# Exploring a nanobody interface one variant at a time

The target is a pyruvate:ferredoxin oxidoreductase core domain-containing protein from Thermoprotei, possibly just one domain of it.

Target sequence: MTGLTHDERGYPNLTKEASWKLVTRLVRKIRENARKIAQWDEMYIDDSKIIVIAYGSVSGSAKKAIRIAREKGIKVGLFRPRIAWPFPVWRIEELDSRNSIDAFIVVEVNMGQIYHVVKEYVKNAKVVHVPYAPGYLPEPEYILSHIEKSYSG

Starting nanobody, numbered sequentially: QVQLQESGGGLVQAGGSLRLSCTASGRISGIIAVGWFRQAPGKEREFVATVAWNEDETDYADSVKGRFTISRDNAKNTVYLQMNSLKPEDTAVYYCAAAKINPITAYPLKYYWGQGTQVTVSS

Co-folded model of the target and the binder:
Amino acid sequence: MTGLTHDERGYPNLTKEASWKLVTRLVRKIRENARKIAQWDEMYIDDSKIIVIAYGSVSGSAKKAIRIAREKGIKVGLFRPRIAWPFPVWRIEELDSRNSIDAFIVVEVNMGQIYHVVKEYVKNAKVVHVPYAPGYLPEPEYILSHIEKSYSG
Amino acid sequence: QVQLQESGGGLVQAGGSLRLSCTASGRISGIIAVGWFRQAPGKEREFVATVAWNEDETDYADSVKGRFTISRDNAKNTVYLQMNSLKPEDTAVYYCAAAKINPITAYPLKYYWGQGTQVTVSS
Repeated sequence: MTGLTHDERGYPNLTKEASWKLVTRLVRKIRENARKIAQWDEMYIDDSKIIVIAYGSVSGSAKKAIRIAREKGIKVGLFRPRIAWPFPVWRIEELDSRNSIDAFIVVEVNMGQIYHVVKEYVKNAKVVHVPYAPGYLPEPEYILSHIEKSYSG
Repeated sequence: QVQLQESGGGLVQAGGSLRLSCTASGRISGIIAVGWFRQAPGKEREFVATVAWNEDETDYADSVKGRFTISRDNAKNTVYLQMNSLKPEDTAVYYCAAAKINPITAYPLKYYWGQGTQVTVSS
């Protein structure tokens, strides 16, 4: 507890954020550079209550699942990084801050590196990891089942 | 996975001096700054001083400006806090902290803390 990092909750309320101004400036420089580099696509995000985050080869399965869910009236969209890192955490925070998102569903290979960052920085919505093994892409129906479980109407 | 070890605390008379050390070990790649914080009994932890890990930029709390000096020795992965003209109000447990971030991924920002070293300033 004492002398700890950002483990499971919520520490590190370092005091008030302004108390370590040097870190704030240095982090801002790093993250402003990340904003210049990050690349992603959005599909149906504006009216979504569920956002599927998927990148790489699984994006096809995710798009198909979303199309089927939309045909059923489920307000789900896609957030698709074109490069995995830097991941645009600031955009996810902005979407979450609208307080209209029920869940972010991260479809990611089993290490879940993006999942853990999303989980750490999302304050309002649920964050769900849909893991898969390399070479074993989840079928659209499996992703759809998680969309349906997360949808509250 | 970053370990910080403080040393140099102790008992000193008002007007005296102490030098605190904080040595970082483990996976120190990505540290961008080291700082000192202190906590007196019954009070909240407060910022004291900081130095950037790879630059000469420093910052100090108003209450210690002109009396405390922070410095670093990169060869030893160590940050020093020279505390001069000590007052009874400086009595506290002093904690070293490090901020770490990967400049490529830019997330997450992590903080690591030492166990603290007691500084007691008697009248």

All structures and binding outcomes here are computer predictions rather than measurements.

## I to R at position 104, Y to R at 107, L to V at 109

Problem: Binder I104 grazes target P86, Y107 lies against target R31, V89, W90 and Y121, and L109 meets target V23, V27 and Y121. How does this variant compare with the start?

Solution: It comes out ahead in the prediction and becomes the running best. In a shifted pose, R104 bonds backbone to backbone with target F87, and V109 keeps only V27. R107 forms a salt bridge with target E93, which may offset nearby positive charges on target R31 and R35.

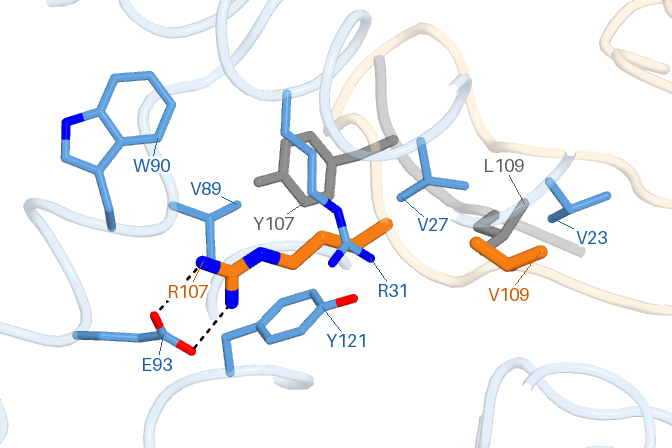
Substitutions at 107 and 109 near target V27, R31 and E93, with old side chains gray, new ones orange and target residues blue. Only one of the repeated predictions is pictured each time, with dashes for its possible hydrogen bonds; a bond that most other predictions lack is treated as absent in the text.

## I to Y at position 32, A to D at 106, P to L at 108

Problem: Binder I32 touches target L26 and I30, A106 hydrogen-bonds through backbone with target R31, and P108 meets target G3. What do larger side chains do?

Solution: The variant falls far behind in the prediction. No reliable pose emerges, so contacts cannot reveal the cause.

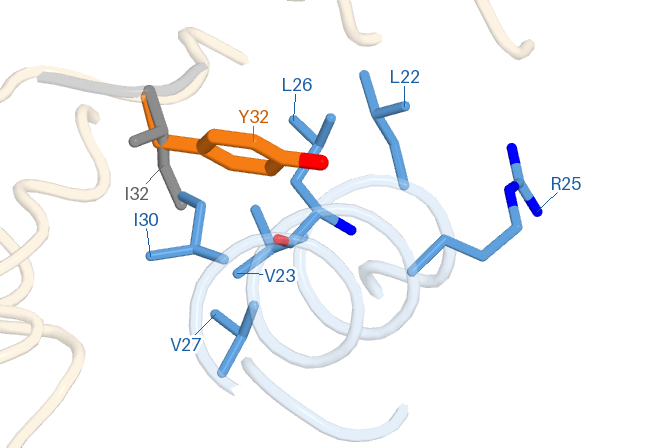
I to Y at 32, overlaid on the earlier pose near target L26 and I30.

## A to G at position 106, R to V at 107, K to Q at 110

Problem: Binder A106 rests on target R31, R107 pairs with target E93, and K110 has no lasting partner. What follows from trimming them?

Solution: Predicted binding lands far behind the running best. The pose moves, G106 retains only the backbone bond, and V107 touches only target Y121. Lost packing and the missing salt bridge probably contribute.

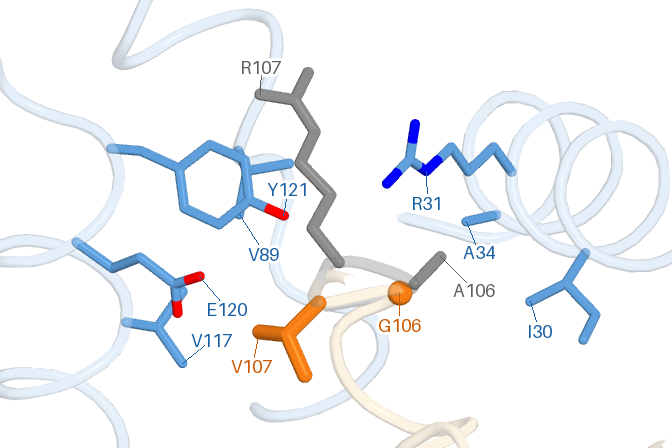
Substitutions at 106 and 107 near target R31 and Y121.

## R to M at position 104, A to Q at 106, V to A at 109

Problem: Binder R104 engages target W85 and F87, A106 holds target R31, and V109 contacts target V27. Where does this combination land?

Solution: It is far behind in the prediction. Q106 bonds with target F87 and Y121 instead of R31, M104 lacks the F87 backbone bond, and A109 only brushes target V23. The rearranged contacts seem a poor trade.

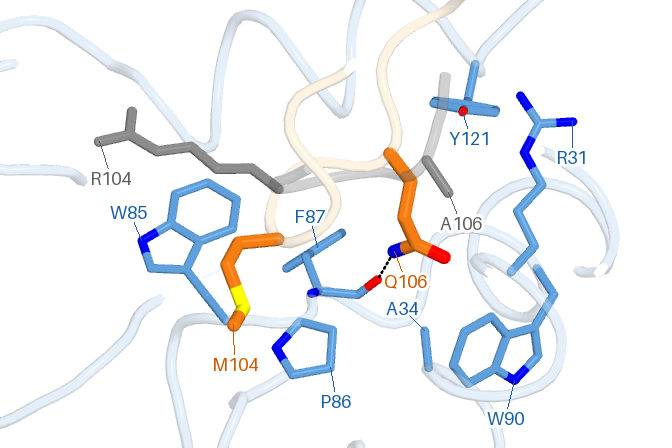
Substitutions at 104 and 106 near target R31, W85 and F87.

## I to L at position 101, T to H at 105

Problem: Binder I101 sits against target V27 and I30, and T105 against target V89 and V117. How do an isomer and a ring fare?

Solution: The prediction puts them far behind. L101 keeps both partners, and H105 adds a hydrogen bond to target Y121. The pose shifts, but the contacts do not explain the drop.

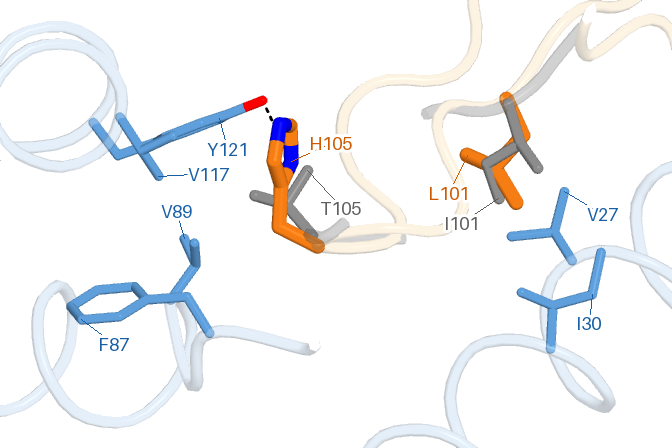
Substitutions at 101 and 105 near target I30, V89 and Y121.

## G to A at position 35, R to P at 104

Problem: Binder G35 skims target W20, while R104 lies on target W85 and bonds with F87. What happens with less flexible residues?

Solution: This variant trails far behind in the prediction. A35 reaches W20, but the pose moves and binder A106 releases target R31. Proline lacks a backbone NH and restricts the loop, which may explain the lost F87 bond.

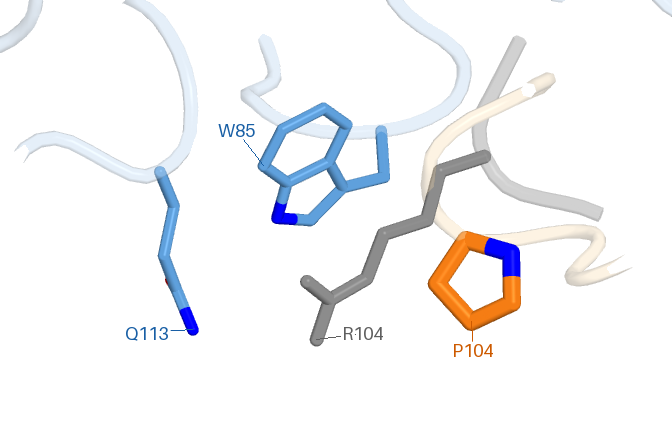
R to P at 104 near target W85 and Q113.

## V to F at position 34, A to I at 98, R to F at 107

Problem: Binder V34 and A98 hardly reach target W20, and R107 pairs with target E93. What does more hydrophobic bulk bring?

Solution: The variant comes out behind in the prediction. F34 and I98 still only graze W20. F107 lies against target R31, V89 and Y121 but cannot form the salt bridge, a plausible cost.

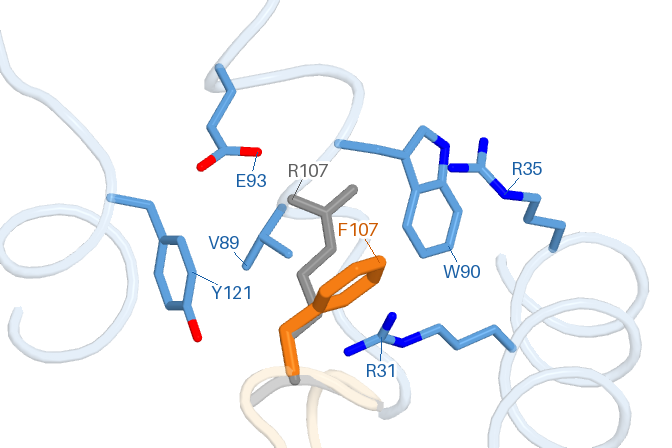
R to F at 107 near target R31, E93 and Y121.

## N to R at position 54, P to E at 108

Problem: Binder N54 has no stable partner, and P108 touches target G3. How do two new charges play out?

Solution: They come out ahead in the prediction, giving a new running best. R54 finds no partner, and E108 sits near the like-charged target E120, so neither explains the gain directly. It may come from binder R107, which gains a backbone bond with target R31 and no longer crowds the charges of R31 and R35.

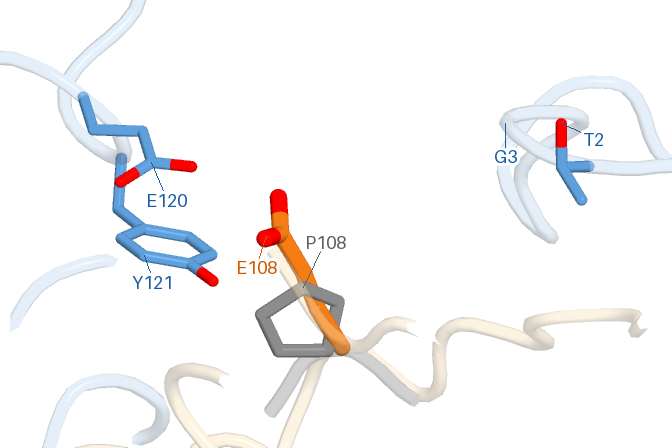
P to E at 108 near target G3, E120 and Y121.

## A to L at position 33, A to Y at 106

Problem: Binder A33 touches target W20, and A106 touches target R31. What comes of enlarging both?

Solution: The prediction places the variant behind. L33 adds target L22, V23 and L26, while Y106 reaches target I30, A34 and P86. Binder I32 loses L26, however, so the added bulk may displace useful packing.

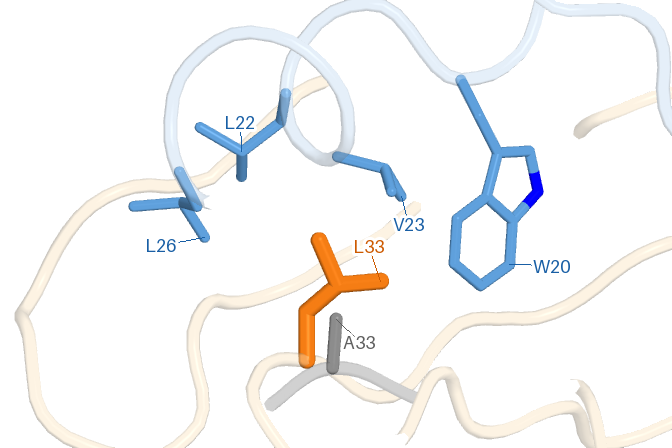
A to L at 33 near target W20, L22, V23 and L26.

## E to D at position 55, R to Y at 104, Y to V at 111

Problem: Binder E55 pairs with target K29, R104 meets target W85 and F87, and Y111 covers target W20 and V23. How does this trio compare?

Solution: It ends up behind in the prediction. The pose shifts, and Y104 preserves both contacts, but D55 loses K29 and V111 loses V23. Shorter reach is a likely cause.

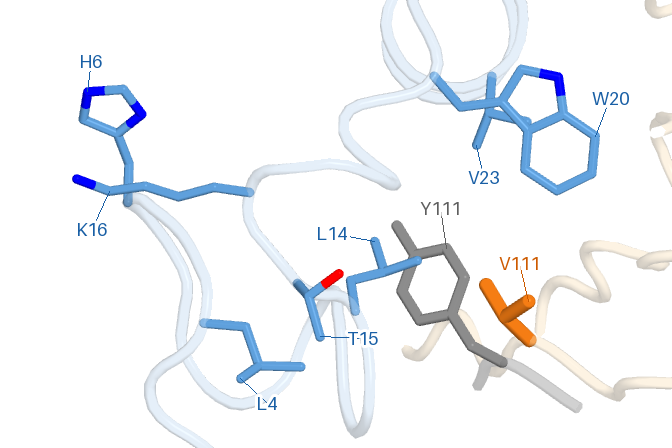
Y to V at 111 near target W20 and V23.

## A to I at position 106, R to F at 107

Problem: Binder A106 and R107 both bond with target R31, and R107 also pairs with target E93. How does a hydrophobic pair do?

Solution: It comes out far behind in the prediction. Both R31 bonds survive, I106 adds target I30 and A34, and F107 adds target W90. That packing apparently cannot replace R107's contacts with target E93 and Y121.

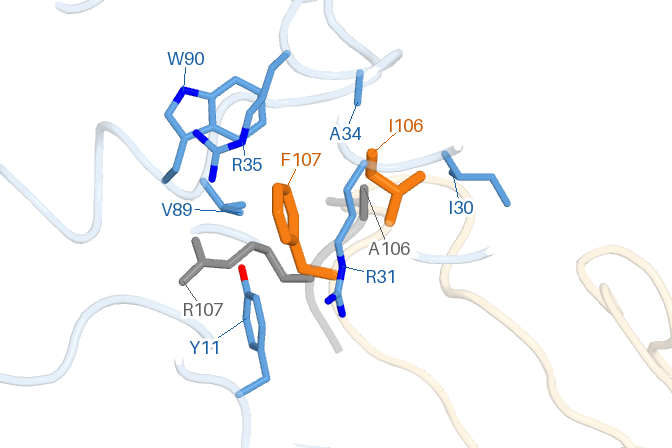
Substitutions at 106 and 107 near target R31, A34 and W90.

## E to L at position 57, A to I at 97, E to Y at 108

Problem: Binder E57 touches target L22 and pairs with R25, A97 meets target W20, and E108 neighbors target E120. What does removing two acids do?

Solution: Predicted binding drops far behind. I97 keeps W20, and Y108 reaches target H6 and Y121. L57 retains L22 but forfeits the R25 salt bridge, which may outweigh any relief of repulsion at 108.

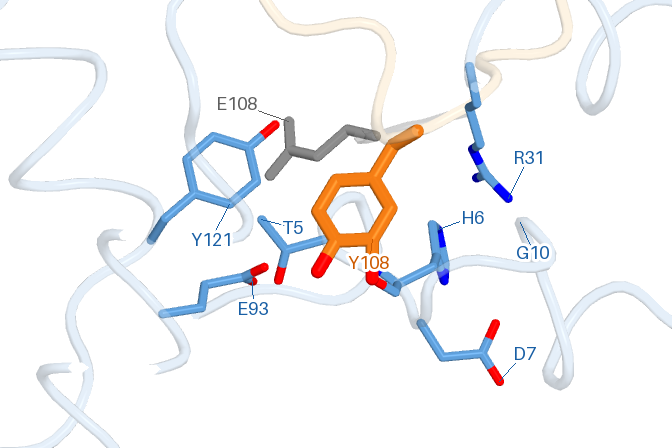
E to Y at 108 near target H6 and Y121.

## I to Y at position 32, K to R at 100, P to L at 103

Problem: Binder I32 contacts target L26 and I30, K100 has no steady partner, and P103 brushes target P86. Where does this variant stand?

Solution: It moves ahead in the prediction and becomes the running best. Y32 spans target V23, L26, V27 and I30, while binder I101 and V109 give up V27. R100 and L103 add no contacts, so the ring's coverage of this hydrophobic helix face is the likeliest reason. The earlier setback with Y32 may reflect its accompanying substitutions or different background.

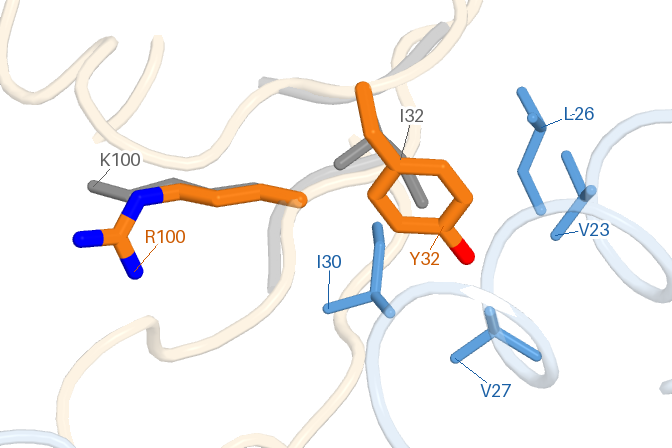
Substitutions at 32 and 100, with target V23, L26, V27 and I30.

## Y to L at position 32, I to F at 101, Y to V at 111

Problem: Binder Y32 covers target V23, L26, V27 and I30, I101 touches I30, and Y111 meets target W20 and V23. What does redistributing the rings do?

Solution: The variant slips far behind in the prediction. F101 picks up V27, but L32 and V111 both lose V23, and binder A106 leaves target R31. Uncovering V23 plausibly contributes.

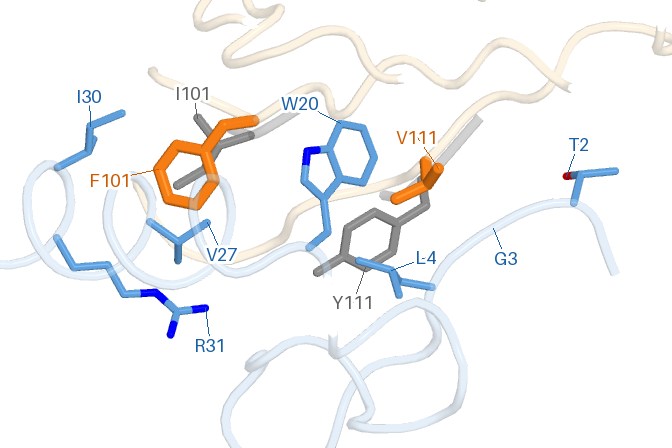
Substitutions at 101 and 111 near target W20, V27 and I30.

## T to I at position 50, A to L at 99, Y to W at 111

Problem: Binder T50 hydrogen-bonds to target W20, while A99 and Y111 lie against W20 and V23. How is extra bulk received?

Solution: The prediction leaves it far behind. All three positions lose W20, and in the shifted pose binder Y32 loses much of its helix contact. Crowding and the loss of threonine's hydroxyl are likely causes.

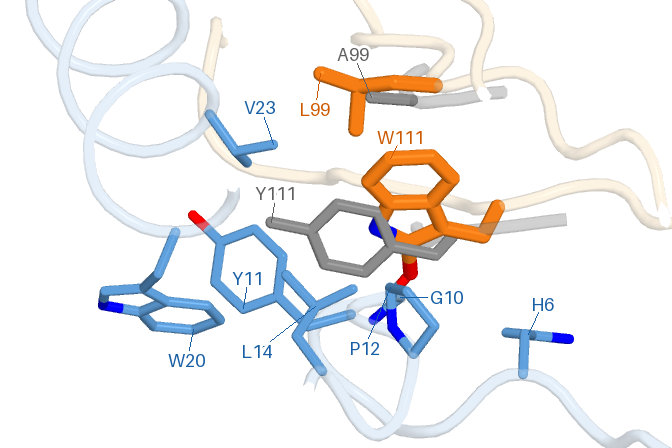
Substitutions at 99 and 111 near target P12, W20 and V23.

## G to L at position 35, A to V at 52, R to Y at 107

Problem: Binder G35 skims target W20, A52 skims target L22 and L26, and R107 engages target R31, V89, E93 and Y121. What is the result?

Solution: This variant is far behind in the prediction, with no dependable pose. Tyrosine cannot form the E93 salt bridge, and L35 may crowd W20, but neither idea can be checked.

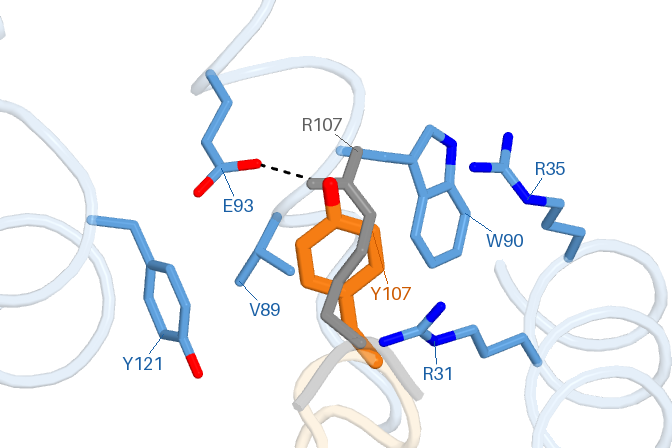
R to Y at 107 near target R31, E93 and Y121.

## E to D at position 55, I to T at 101, A to Y at 106

Problem: Binder E55 pairs with target K29, I101 touches target I30, and A106 holds target R31. How do their replacements fare?

Solution: They come out far behind in the prediction. D55 and T101 have no lasting partners, and Y106 trades R31 for target I30 and A34. These losses probably add up.

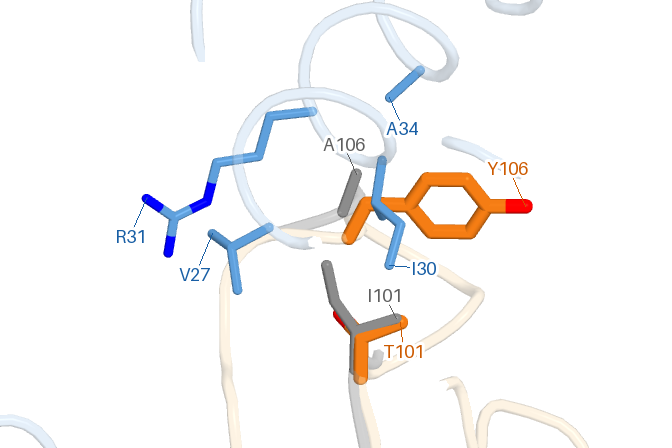
Substitutions at 101 and 106 near target I30, R31 and A34.

## The overall best design

The best design carries Y32, R54, R100, L103, R104, R107, E108 and V109. It comes out far ahead of the start in predicted binding, with a confidently modelled interface.

Final sequence: QVQLQESGGGLVQAGGSLRLSCTASGRISGIYAVGWFRQAPGKEREFVATVAWREDETDYADSVKGRFTISRDNAKNTVYLQMNSLKPEDTAVYYCAAARINLRTAREVKYYWGQGTQVTVSS

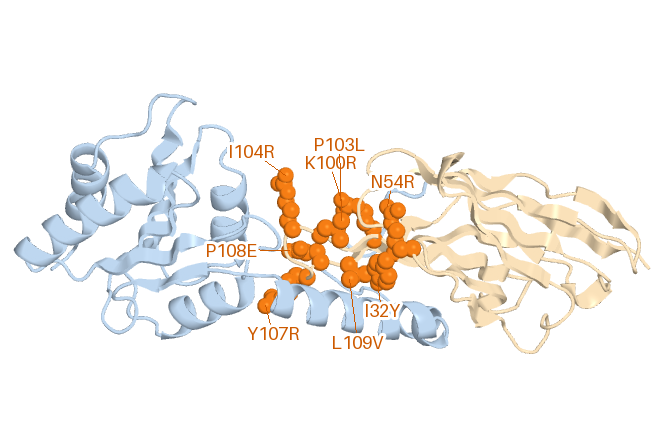
The final complex, with the target pale blue, the binder pale orange and side chains differing from the start as orange spheres.

## What this target wants

Because substitutions come in groups, preferences at single positions remain inferences. The predictions favor broad hydrophobic coverage of the target helix from W20 to I30, supplied by binder Y32, I101 and Y111. Around target W20, they favor binder F37 alongside small residues: G35, A97, A99 and the hydrogen-bonding T50.

They also favor three salt bridges: binder E55 to target K29, E57 to R25, and R107 to E93. In the binder's CDR3 loop, R104 bonds with the backbone of target F87, compact T105 fits against target V89 and V117, and A106 holds target R31. Binder E108 hydrogen-bonds to target Y121 in the final model, despite the nearby target E120.

The predictions argue against bulk around target W20, shortening binder E55 or Y111, placing proline at 104, and replacing A106 or R107. Extra contacts alone are a poor guide, since several variants gain them and still fall behind in the prediction.